Variants of a nanobody against a Verrucomicrobiales metalloprotease-like domain

The target is the minimal metalloprotease (MMP)-like domain of a predicted Zn-dependent protease from Verrucomicrobiales.

Target sequence: MASRDASLDAVADAVIRTTLHSLPEPVRVAAESCVIEAVNLTDCLAAGEALEDDLLGLFEGAALTEAEPESPLQLPRIRLFIDNLWEFAERDTSRFRDEVRITLLHELGHYLGYNEDEIAHRGLE

Starting nanobody sequence: QLQLVESGGGLVQAGGSMRLSCAASRNIAKMIVGWHRQAPGKQRELVAKILAIFASYWDSVKGRFTISRDNTKNTVYLQMNSLKVEDTAVYYCAALDAKTERTYWGQGTQVTVSS

Structure prediction before any mutation:
Amino acid sequence: MASRDASLDAVADAVIRTTLHSLPEPVRVAAESCVIEAVNLTDCLAAGEALEDDLLGLFEGAALTEAEPESPLQLPRIRLFIDNLWEFAERDTSRFRDEVRITLLHELGHYLGYNEDEIAHRGLE
Amino acid sequence: QLQLVESGGGLVQAGGSMRLSCAASRNIAKMIVGWHRQAPGKQRELVAKILAIFASYWDSVKGRFTISRDNTKNTVYLQMNSLKVEDTAVYYCAALDAKTERTYWGQGTQVTVSS
């Protein structure tokens, strides 16, 4: 019997793809160079990562506008914590799709170098 | 496996211009590509990087250096204008592959700026 996690993975991946395709160029091209993963936070915690247990998403890496001489080249990376997103969506699939999209756009805002107020004003939430 | 070959370095007078090329052995269109430099006795420093069509620069070179790419030639360029003696260094090209998380480096090209 297929697990519910595998079904949530497929739903999240479809939302990620649709969301990226809706972005205007050149933002879409930049986002396609970002590592975007739908994962379970519980798996990351079990692997020993020091993460807060209520995260919905996480951007890791330098914003697009940053170049620091001492830093090596680093991948921009976004993780979407689909176990927490599912619970946050009250286990409703329609709400889950919306929350995946909203969280992804929020983390992409960090990549683009926007602060929280700018993200809200540009409708990336 | 990816090979990167830098070219275009040499001797130039202060205030002059020079263009460096980084030719890749295969497609690097989706990779993060950076130009780095290392002066004698100093740490290697990221000078400029390009991700897709977005470029960013260390403040020290902003306005003087331009990174660009030609994906049809698998080549990334560094145009250096208004060169200063302090820009003297070996310049290295690096490409970071998101899929493998591996960074590939070229062998470097010497840029010497004389007063």

All structures and outcomes described here are computed rather than measured, and may not reflect real binding.

The predicted outcome of L96H is a large loss of binding relative to the starting design, which serves as the first reference. Leu96, in the nanobody's CDR3, rests against Leu73, Gln74 and Leu75 of a target loop, whereas the histidine variant cannot be placed reliably on the target. A polar ring probably suits this leucine-rich patch poorly.

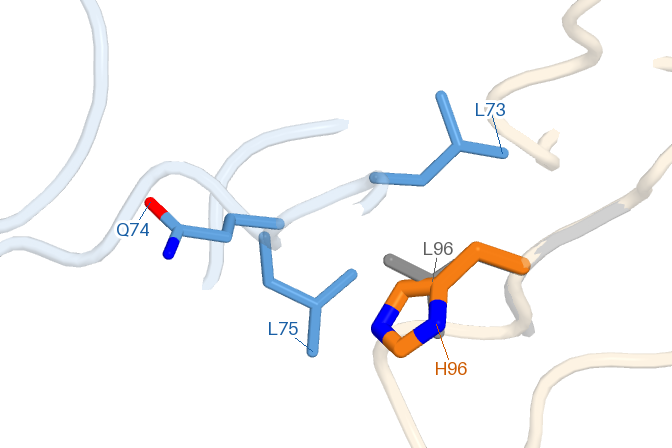
L96H laid onto the reference pose beside target Leu73, Gln74 and Leu75, with the old side chain gray, the new one orange and target residues blue. In every panel, a dashed line is a polar contact in that particular model; the text counts only contacts that most of the models share.

I32T is predicted to be favorable for binding, and this variant becomes the reference. In CDR1, Ile32 lies against target Leu75, while the smaller threonine only grazes target Leu73. Elsewhere, nanobody Lys30 and Ala98 gain contacts with target Ser33, and nanobody Ser56 gains a hydrogen bond to the backbone of target Leu64. Losing bulk here may let neighboring loops settle closer.

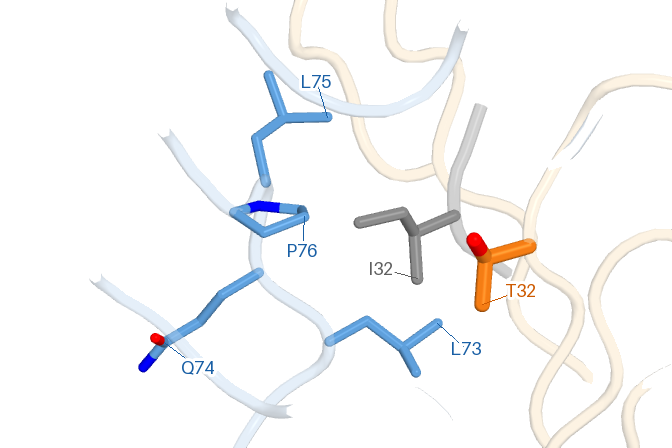
I32T with target Leu73, Gln74, Leu75 and Pro76.

Once L51K is made, the modelled interaction is severely undermined. Leu51 of CDR2 sits between Ala30 and Ser33 of a target helix and Leu64 of the target loop. With lysine, no dependable binding arrangement emerges, plausibly because burying a charge in this mostly nonpolar site is costly.

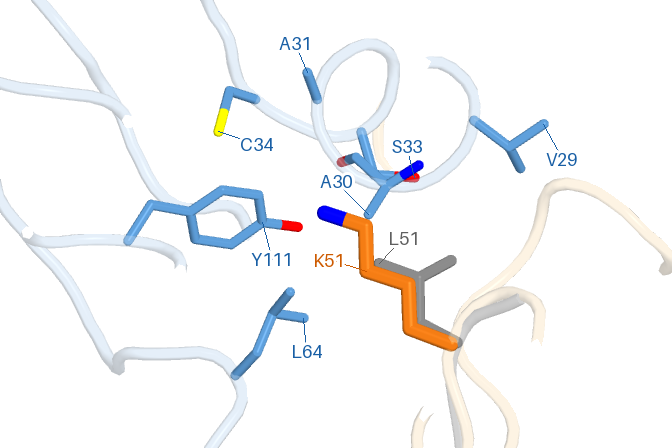
L51K laid onto the reference pose, among target residues including Ala30, Ser33 and Leu64.

The outcome of I53E is a predicted gain in binding, and the swap joins I32T in the reference. Both side chains at this CDR2 position touch target Pro26, so the contacts do not explain the gain. Glutamate may simply be better suited to a partly exposed edge.

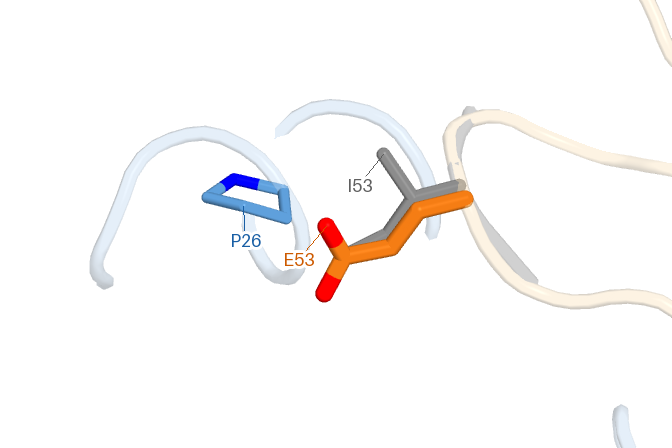
I53E beside target Pro26.

S56Y is computed to be strongly unfavorable. Ser56 of CDR2 touches target Thr65 and hydrogen-bonds to the backbone of target Leu64. Tyrosine lies against both but bonds instead to the backbone of target Leu112, and the nanobody shifts. Its Arg44 gains a salt bridge with target Glu70, while its framework residues His36, Glu45 and Leu46 lose contacts with target Leu73 or Pro69. The ring appears to fit only by displacing the framework.

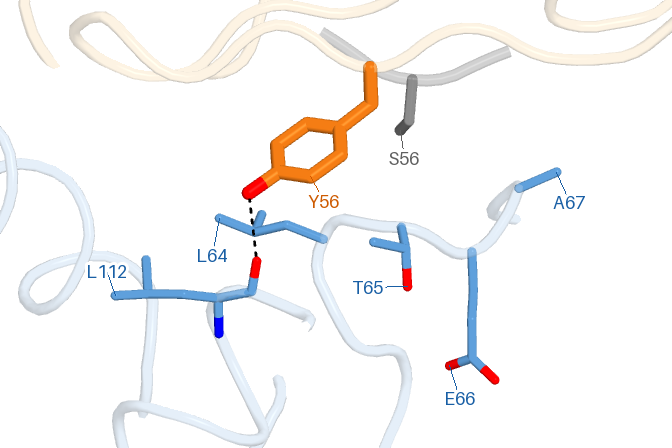
S56Y with target Leu64 through Ala67 and Leu112.

With A29P in place, the predicted interaction is weakened. Alanine and proline at this CDR1 position both merely brush target Val29, but nanobody Leu46 loses its packing against target Pro69. Proline restricts the backbone, which could affect the fit indirectly.

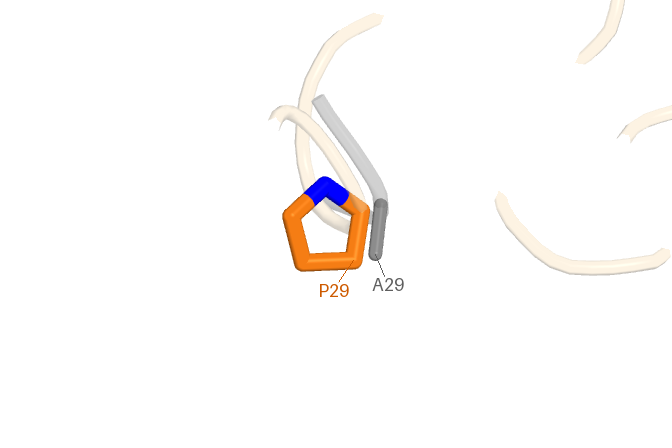
A29P, with no target residue near enough to be drawn.

A29G brings no real change in predicted binding, and the reference keeps alanine. Glycine gives up the faint contact with target Val29, which suggests that this contact contributes little and that proline's cost is conformational.

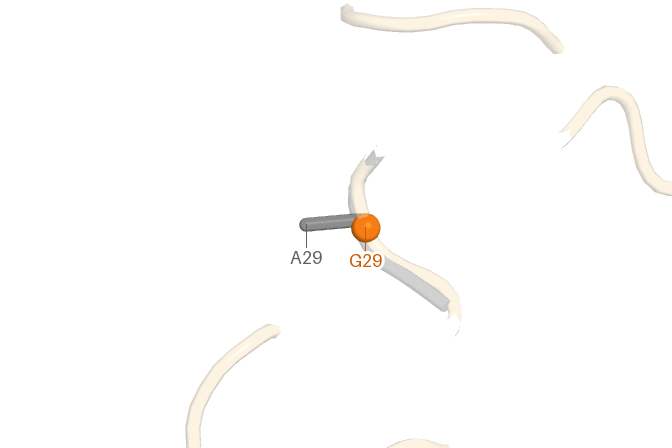
A29G, with no target residue close enough to appear.

S56Q is expected to be highly unfavorable for binding. Whereas nanobody Ser56 fits against target Leu64 and Thr65, the glutamine variant yields no trustworthy placement. Glutamine can also form hydrogen bonds, so the likely difficulty, as with tyrosine, is size.

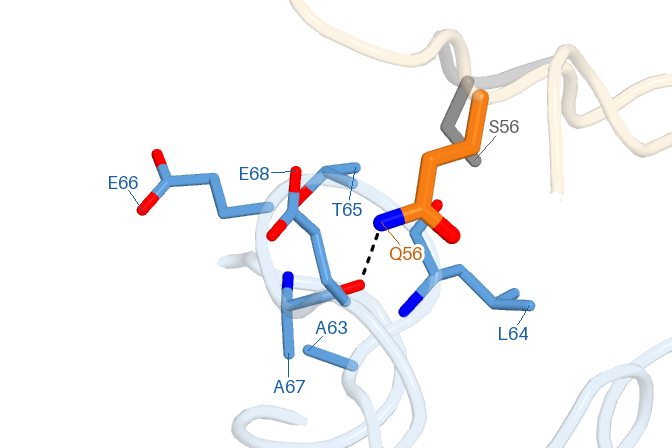
S56Q beside the target loop from Ala63 to Glu68.

Once W58A is made, the modelled interaction is undermined. Trp58 of CDR2 lies against target Pro69, a common pairing of aromatic and proline rings, while alanine scarcely reaches target Ala67. Nanobody Glu45 and Leu46 also lose their hold on that proline, including a backbone hydrogen bond, and new contacts with target Glu68 and Leu73 do not compensate. The tryptophan seems to help seat the target loop against the framework.

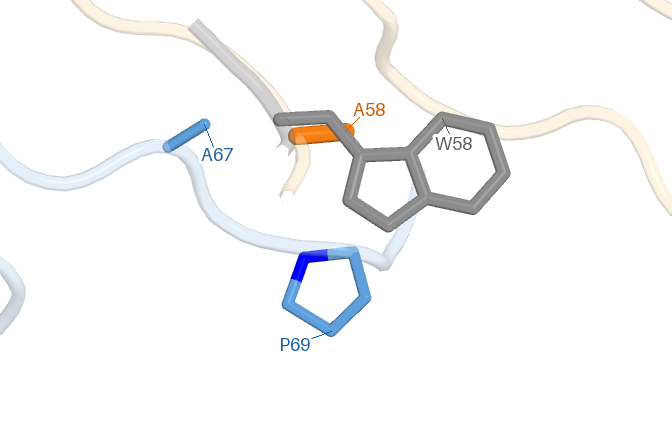
W58A with target Ala67 and Pro69.

The computed outcome of S56G is a gain in binding, so the reference now carries I32T/I53E/S56G. Glycine hydrogen-bonds to target Leu64 backbone to backbone, and nanobody Tyr57 gains a similar bond with target Ala67. Nanobody Lys49 adds a hydrogen bond to the backbone of target Ala63 and a contact with target Leu64, although nanobody Leu46 loses packing against target Pro69. Removing the side chain probably lets the two main chains approach, consistent with the cost of tyrosine and glutamine here.

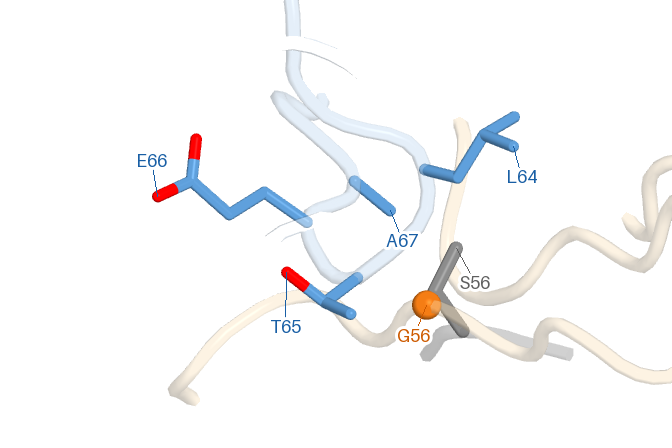
S56G alongside target Leu64, Thr65, Glu66 and Ala67.

G34R is predicted to be very unfavorable. Gly34 of CDR1 lies just within reach of target Leu73, and arginine makes only glancing contacts with target Glu68 and Pro72. Nanobody Ala52 gains a contact with target Pro26, but nanobody Glu45 loses target Pro69, and nanobody Leu46 loses both its hydrogen bond to that proline and its contact with target Leu73. The long, charged side chain presumably crowds the loop away from the framework.

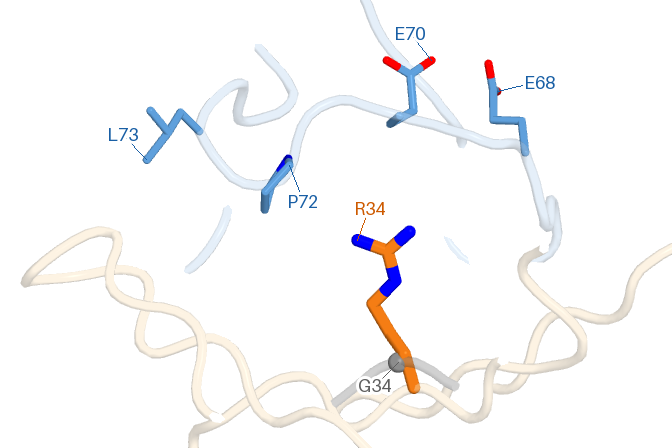
G34R with target Glu68, Glu70, Pro72 and Leu73.

Once T32I restores the starting residue, the predicted interaction is weakened, and threonine is retained. Isoleucine presses against target Ser33 and Leu73, which threonine only skims. Closer contact is therefore not necessarily better, and the preference for the smaller, more polar residue holds in both backgrounds.

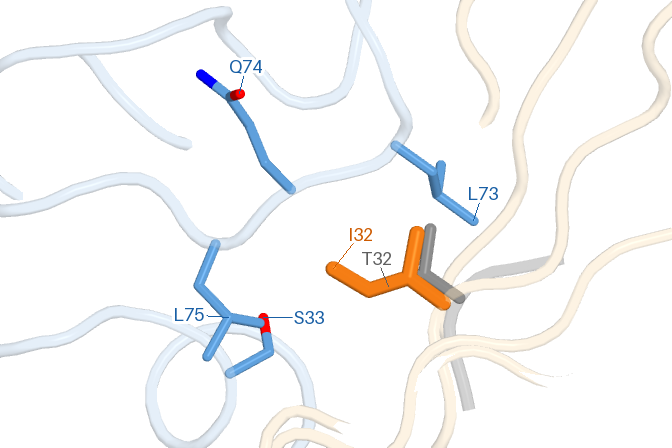
T32I with target Ser33, Leu73, Gln74 and Leu75.

The outcome of A55N is essentially unchanged predicted binding, and the swap is not carried forward. Either residue at this CDR2 position makes only marginal contact with target Leu64 and Thr65, so the side chain probably matters little to the interface.

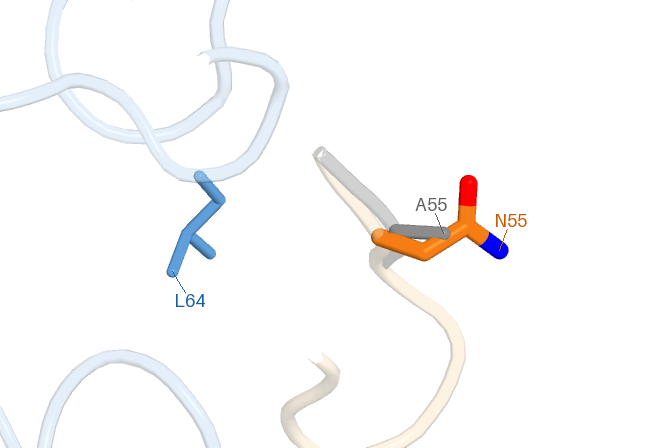
A55N beside target Leu64.

Y57F has no appreciable effect on modelled binding, and tyrosine stays. This CDR2 residue bonds to target Ala67 through the main chain, as phenylalanine also does, so the hydroxyl appears dispensable.

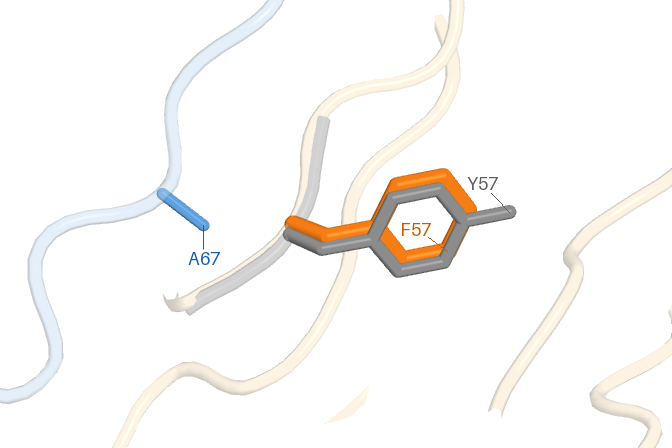
Y57F beside target Ala67.

Once F54W is made, the predicted interaction is preserved at about the level of the reference, which keeps phenylalanine. Both rings at this CDR2 position contact target Pro26, Val27, Ala30, Leu64 and Leu112. This hydrophobic pocket seems to accept the larger ring without benefiting from it.

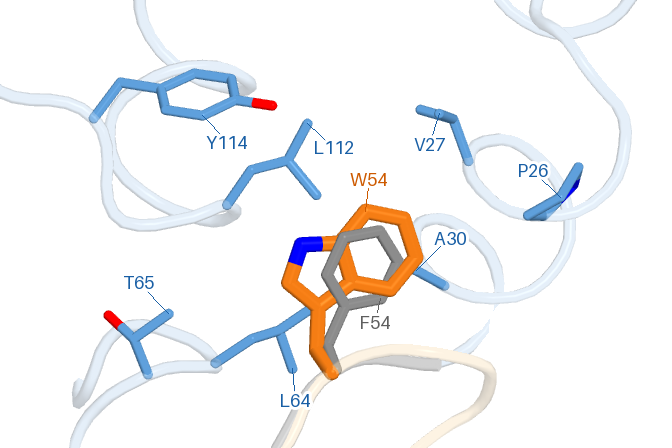
F54W among target residues including Pro26, Val27, Ala30, Leu64 and Leu112.

The predicted outcome of F54L is a large loss of binding. Of the pocket residues that nanobody Phe54 touches, leucine retains only target Leu64 and loses those on the helices. Since tryptophan is tolerated, the site probably needs the reach and breadth of an aromatic ring as well as hydrophobicity.

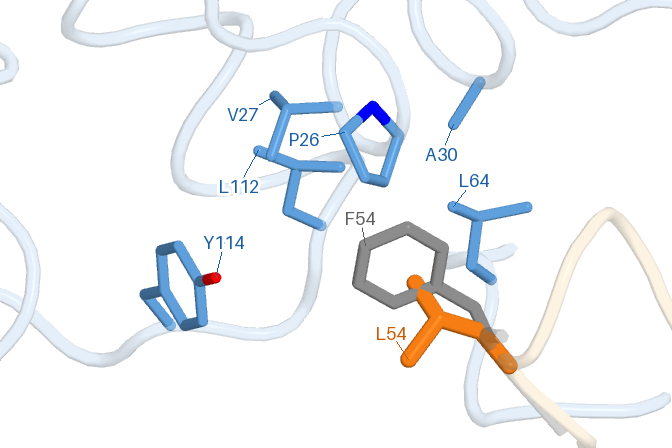
F54L with target Pro26, Val27, Ala30, Leu64, Leu112 and Tyr114.

The best design overall is I32T/I53E/S56G, which has a confidently modelled interface and is predicted to bind far better than the starting nanobody.

Final sequence: QLQLVESGGGLVQAGGSMRLSCAASRNIAKMTVGWHRQAPGKQRELVAKILAEFAGYWDSVKGRFTISRDNTKNTVYLQMNSLKVEDTAVYYCAALDAKTERTYWGQGTQVTVSS

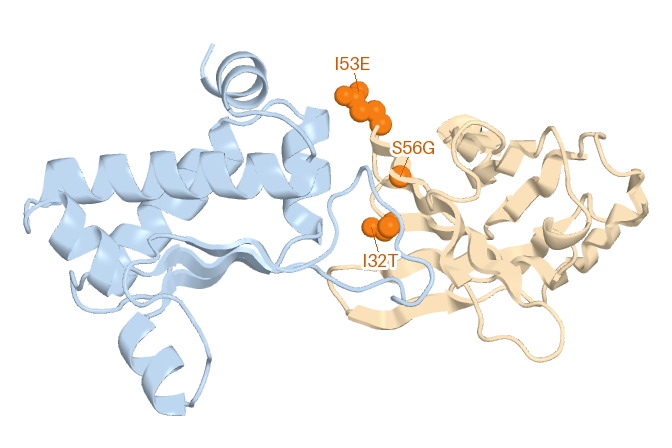
The whole final complex, with the target pale blue, the nanobody pale orange and the I32T/I53E/S56G changes as orange spheres.

Against this target, the predictions favor a binder that combines nonpolar anchors with a close backbone fit to the loop from Ala63 to Leu75. On the nanobody, the anchors are an aromatic ring at position 54 in the pocket between helices and loop, Leu51 beside target Ala30 and Leu64, Trp58 on target Pro69, and Leu96 on target Leu73 through Leu75. The fit is best with glycine at nanobody position 56, where it and residue 57 pair with the target's main chain, supported by hydrogen bonds from nanobody Lys49 and Leu46.

Elsewhere on the nanobody, threonine at 32 and glutamate at 53 are each preferred to isoleucine, while A29G, A55N and Y57F are tolerated. The predictions disfavor bulky residues at 56, arginine at 34, proline at 29, lysine or histidine in place of the anchoring leucines at 51 and 96 respectively, and removal of the aromatic rings at 54 and 58.